# Replacements in a minibinder against a halobacterial redoxin domain

The starting design is a helical minibinder of 71 residues that rests its second and third helices against a redoxin domain-containing protein from Halobacteria.

Target sequence: MTLEGATAPDFTLESTAGEPVTLSETLDDGPTVVLINRGHWCSFCAEQLQTFSEVAYDLWFHDDVDVLPVVTDSLGPTTEMRDRYDLDVQLLADPDGEVAAQYSGTEETSHGLTGVGATYVIDTDGVVRYEQVADHPADRTYGNYVRYFVRNDFADPFGDT

Starting binder sequence: STAAVKERLAALLEQYKDGNDSQFINEFAPMLNELYADPDAEEIFNQIIEIVEDANNVDELKASLSAFANQ

Predicted complex (target, then binder):
Amino acid sequence: MTLEGATAPDFTLESTAGEPVTLSETLDDGPTVVLINRGHWCSFCAEQLQTFSEVAYDLWFHDDVDVLPVVTDSLGPTTEMRDRYDLDVQLLADPDGEVAAQYSGTEETSHGLTGVGATYVIDTDGVVRYEQVADHPADRTYGNYVRYFVRNDFADPFGDT
Amino acid sequence: STAAVKERLAALLEQYKDGNDSQFINEFAPMLNELYADPDAEEIFNQIIEIVEDANNVDELKASLSAFANQ
Repeated sequence: MTLEGATAPDFTLESTAGEPVTLSETLDDGPTVVLINRGHWCSFCAEQLQTFSEVAYDLWFHDDVDVLPVVTDSLGPTTEMRDRYDLDVQLLADPDGEVAAQYSGTEETSHGLTGVGATYVIDTDGVVRYEQVADHPADRTYGNYVRYFVRNDFADPFGDT
Repeated sequence: STAAVKERLAALLEQYKDGNDSQFINEFAPMLNELYADPDAEEIFNQIIEIVEDANNVDELKASLSAFANQ
């Protein structure tokens, strides 16, 4: 079952900024990108987050879009991930994988319980307009694609050229 | 073939042996996507993914991939 076209599950998670973040509150201000990340150890997650770090200010300032990276880790390792990769976005800690389970699901890995990597673009009505669930670690949607997707009225900018 | 994939991987690792980890991942990702799409590459893809899944960071990833590629 996919979430595309459905109402995005709401959540509240601790963030690396020291304050909780609630999805429905970010949607009051504009569309929201939710990124489900596997864990602090995931290099492909870090690369995806770096592409969003590169566009996050532009998305926020020009498109009213917030980026909420959800990491299947406790807050400590999640903070270490942000520092290690010098990310310009705040990360949200999902230590029990409960948010990941409501979105893309979880799986057991050699690192423990791990959210399945995924990208969601959610409009201000809370409707999932884009869902990409990773089939493998490198299967990711990057920040620049999402920027053009939002600017193309929540439609694939390369689909009907 | 397995040998051709290992040769490509070794060349990529050599190109980025001195750092630039973001660009390494950036060029490694499409290689994995190609292997995933190739039905004849399932075994080598799964071997590489196991290495990817087990690594704790990019330095471990590069080291483990290098060991794999040189076997």

Binder residues I25, F28, A29, L32 and V52 gather around F44, on a target helix, while binder S22 hydrogen-bonds to target E47. Binder N33, Y36, F45 and I49 meet the target loop that carries H136 and P137. Binder E53 forms a salt bridge with target R38, and binder D54 hydrogen-bonds to target S110.

All structures and effects on binding here are a computer model's predictions, and none is measured. Each variant is made from the best design so far and compared with it, and a replacement is carried forward only if it ranks higher.

Variant 1. What does L32->F, in helix 2, do? Prediction: The variant ranks lower. Leucine sits against target F44 and A138, whereas with phenylalanine the model cannot place the binder reliably. The ring may be too bulky for that space.

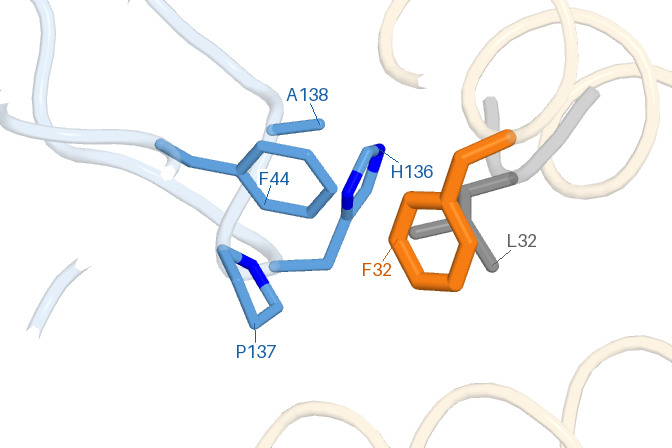
L32->F, with the old side chain in gray, the new one in orange and target F44, H136, P137 and A138 in blue. Throughout, dashed lines are the polar contacts of just the one model drawn; only those that persist from model to model count as bonds in the text.

Variant 2. How does A3->E, in helix 1, fare? Prediction: It ranks about the same, so A3 stays. Neither side chain keeps any contact with the target, which probably explains why the added charge matters so little.

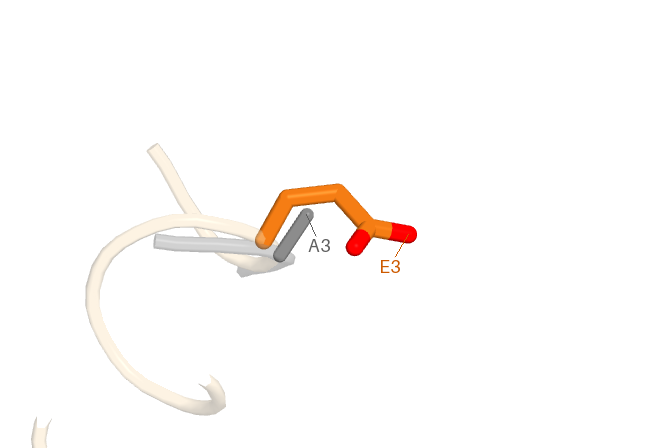
A3->E, with no target residue near enough to be drawn.

Variant 3. What follows from N26->R, in helix 2? Prediction: This variant ranks far higher and becomes the best design so far. Asparagine only grazes target E47. Arginine lies against that residue and forms salt bridges with both it and target E54, so its length and positive charge appear well suited to this acidic face of the helix.

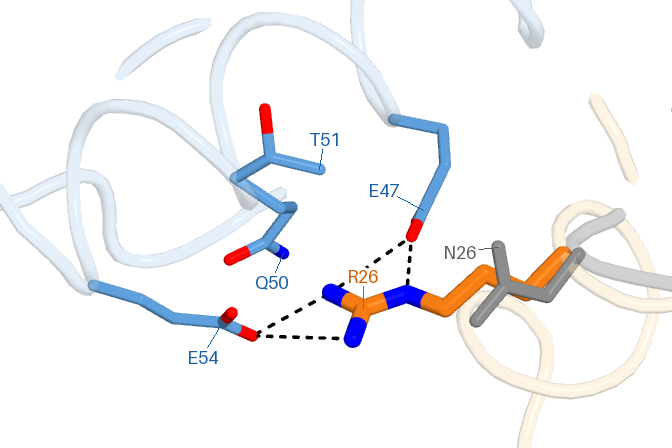
N26->R beside target E47, Q50, T51 and E54.

Variant 4. Where does I25->L, in helix 2, rank? Prediction: It ranks higher, and L25 is kept along with R26. Both isomers nestle against target S43, F44 and E47, while binder A29 eases away from target F44 in the variant. These contacts do not explain the gain, though leucine's branching may fit the surface better.

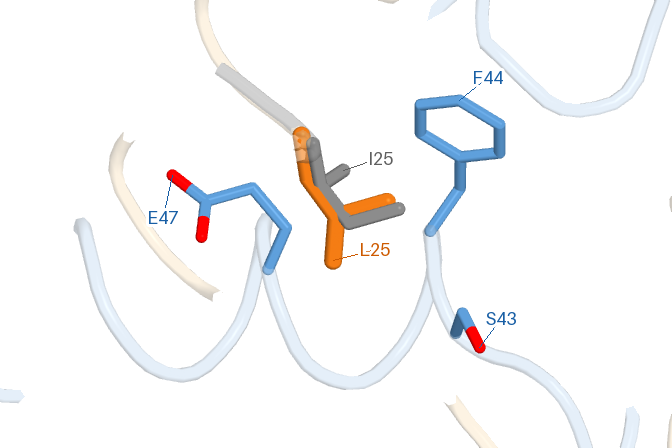
I25->L with target S43, F44 and E47.

Variant 5. What is the effect of F45->N, in helix 3? Prediction: It is expected to hurt badly. Phenylalanine leans on target H136, and the small, polar asparagine has no lasting contact. Elsewhere, binder Y36 gains a hydrogen bond to the backbone of target D135, and binder E53 comes near the similarly charged target E107. The lost ring contact is the likeliest cost.

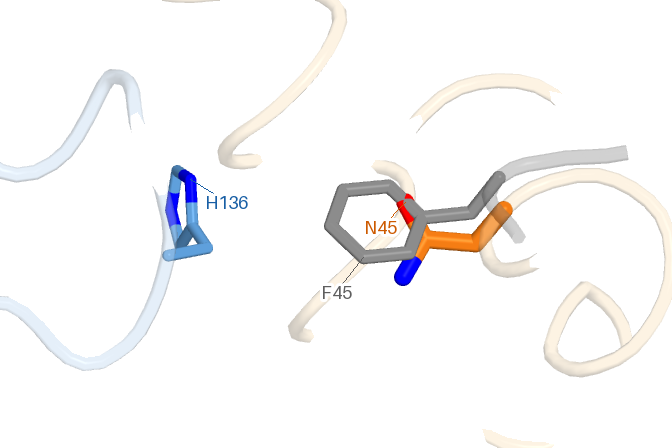
F45->N next to target H136.

Variant 6. How does N33->Y, in helix 2, compare? Prediction: The ranking is essentially unchanged, and N33 remains. Tyrosine trades a hydrogen bond to target H136 for packing against target H136, A138 and D139, plus hydrogen bonds to D139 and the A138 backbone. Binder E53 again approaches target E107. The gains and costs may cancel, so added contacts alone are a poor guide.

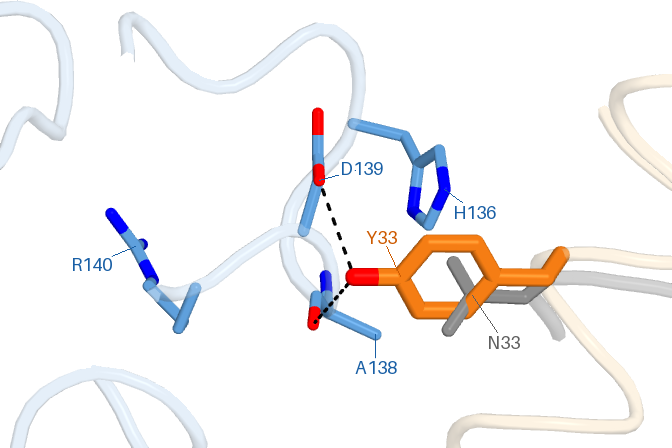
N33->Y among target H136, A138, D139 and R140.

Variant 7. What happens with F45->I? Prediction: By the model, this variant is much less likely to bind. Isoleucine fails to hold the contact with target H136, and binder Y36 stops packing against target D135. Taken with the asparagine result, this suggests that the position needs the ring's reach or flat face, and that hydrophobicity is not enough.

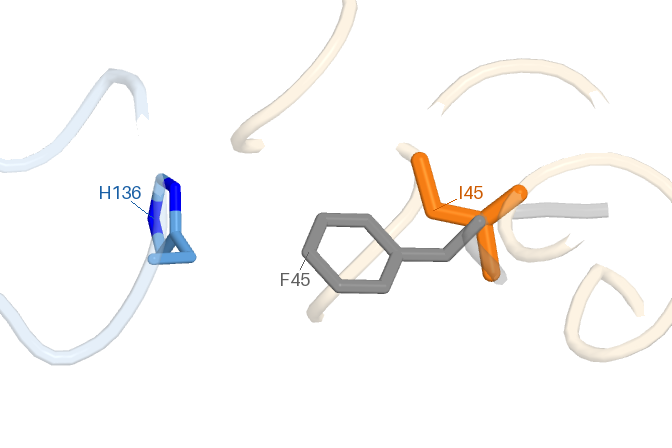
F45->I next to target H136.

Variant 8. What comes of A29->L, in helix 2? Prediction: It ranks far lower. Alanine just brushes target F44, A138 and Y142, and with leucine no dependable binding arrangement emerges. Those light contacts probably mark a gap too tight for a larger side chain.

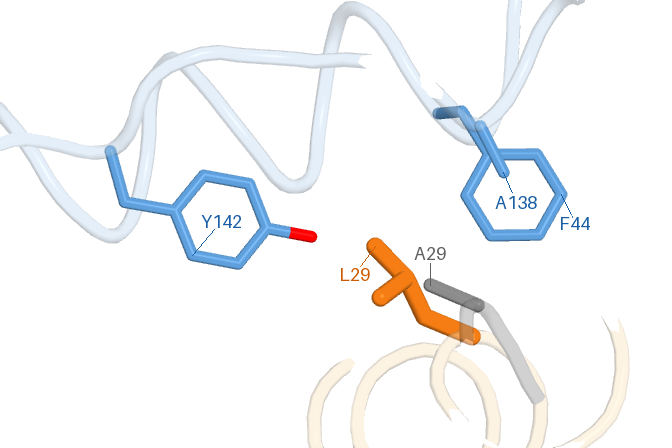
A29->L with target F44, A138 and Y142.

Variant 9. How does the design respond to Y36->T, in helix 2? Prediction: Binding becomes much less likely, according to the model. Tyrosine rests on target D135 and H136, while threonine only skims H136. The short side chain seems unable to cover this part of the loop.

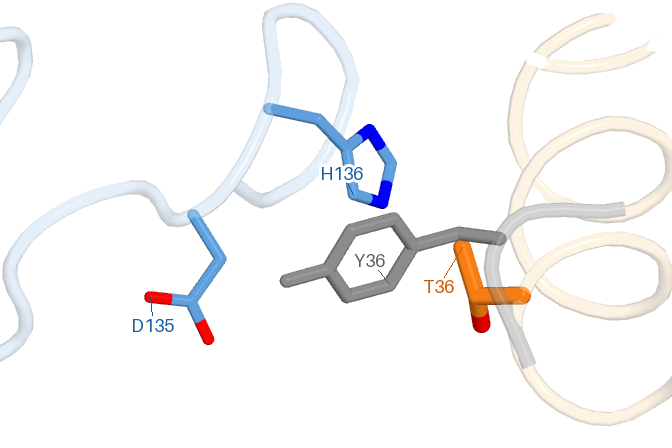
Y36->T beside target D135 and H136.

Variant 10. What does R26->D do? Prediction: The replacement is expected to hurt. Both salt bridges to target E47 and E54 disappear, and aspartate sets a negative charge near E47. Binder S22 also loses its hydrogen bond to that glutamate. Attraction has plausibly given way to repulsion.

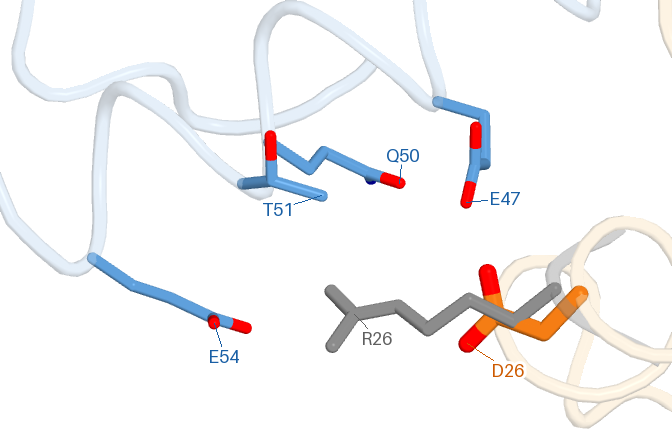
R26->D beside target E47, Q50, T51 and E54.

Variant 11. Where does Y36->F rank? Prediction: It is about level with the best design so far, which keeps Y36. Phenylalanine covers target D135 and H136 just as tyrosine does. Set beside the threonine result, this implies that the ring matters and the hydroxyl is dispensable.

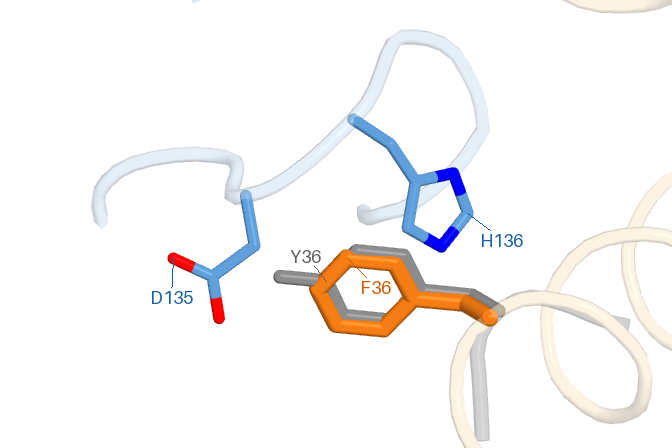
Y36->F beside target D135 and H136.

Variant 12. What follows from E53->R, in helix 3? Prediction: The variant ranks lower. The salt bridge with target R38 is replaced by two neighboring positive charges, the probable cause. The backbone hydrogen bond to target H111 survives, and arginine adds contact with target P137. Elsewhere, binder I49 gains contact with target H136, and binder N57 loses contact with target R84.

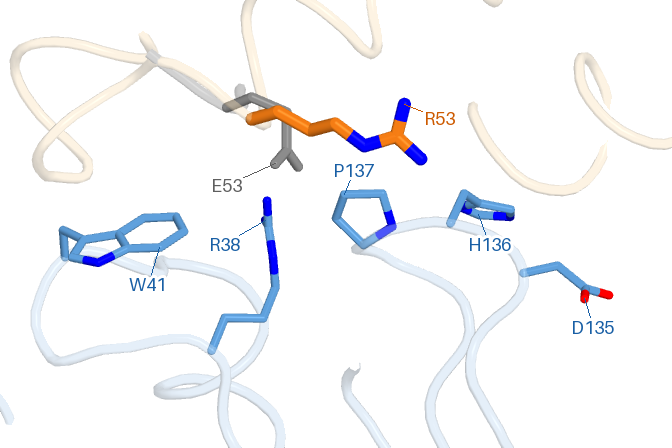
E53->R among target R38, W41, D135, H136 and P137.

Variant 13. How does E53->F fare? Prediction: The model finds it less likely to bind. Phenylalanine keeps the backbone hydrogen bond to target H111 and settles against target R38, W41 and P137. That packing apparently does not repay the lost salt bridge.

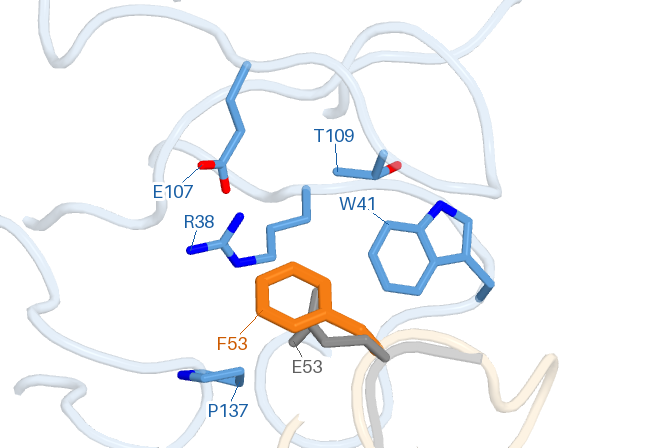
E53->F among target R38, W41, E107, T109 and P137.

Variant 14. What is the effect of L32->A? Prediction: It is expected to hurt greatly. Leucine's packing against target F44 and A138 gives way to faint contact with target H136 and A138. Since phenylalanine also ranks lower, the site seems to call for a hydrophobic side chain of intermediate size.

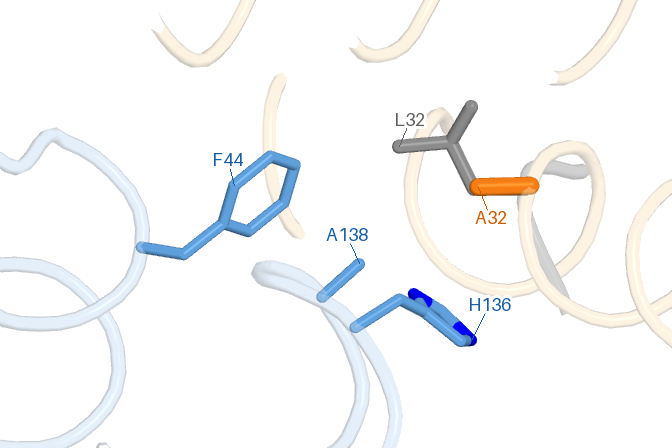
L32->A with target F44, H136 and A138.

Variant 15. What happens with L25->N? Prediction: This variant ranks far lower. Leucine fits against target S43, F44 and E47, but asparagine leaves the binder's placement uncertain. Although similar in size, the polar amide is probably a poor partner for the target's F44 ring.

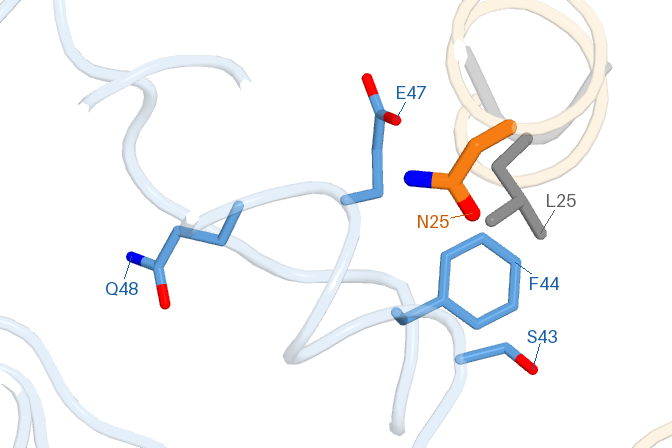
L25->N, laid onto the earlier design's pose, with target S43, F44, E47 and Q48.

Variant 16. How does E53->D compare? Prediction: It is expected to help and is carried forward. Aspartate retains both the salt bridge with target R38 and the backbone hydrogen bond to target H111, so the contacts leave the gain unexplained. A shorter acid may form the same pairing with less flexibility to lose.

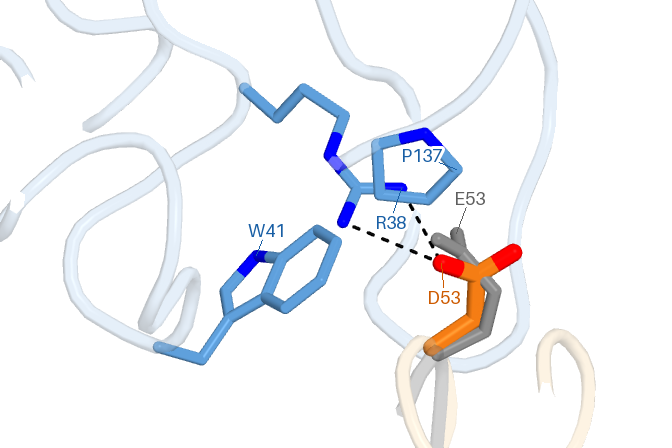
E53->D with target R38, W41 and P137.

The best design overall combines I25->L, N26->R and E53->D. It ranks far higher than the start, and its interface is predicted with confidence.

Final binder sequence: STAAVKERLAALLEQYKDGNDSQFLREFAPMLNELYADPDAEEIFNQIIEIVDDANNVDELKASLSAFANQ

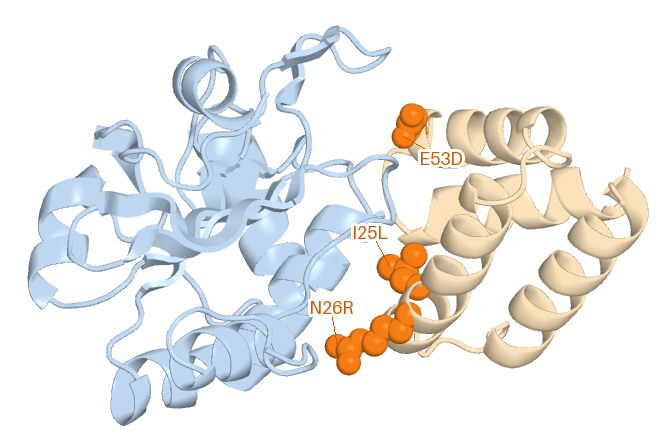
The whole final complex, with the target in pale blue, the binder in pale orange and the side chains that differ from the start as orange spheres.

Against this target, the predictions favor a closely fitted hydrophobic cluster around target F44: leucine at binder positions 25 and 32, with a small alanine at 29. Along the target's H136 loop they favor aromatic rings, with phenylalanine at binder position 45 and tyrosine or phenylalanine at 36, while 33 accepts asparagine or tyrosine. Binder S22, F28, I49, V52, D54, N57 and V58 also touch the target in the final model, but no variant tests them.

The predictions also favor complementary charges: arginine at binder position 26 for target E47 and E54, and an acid at 53, preferably aspartate, for target R38. They argue against reversing either charge, swapping the acid for a hydrophobic ring, adding bulk at 29 or 32, shrinking 32, making 25 polar, or removing the ring at 36 or 45.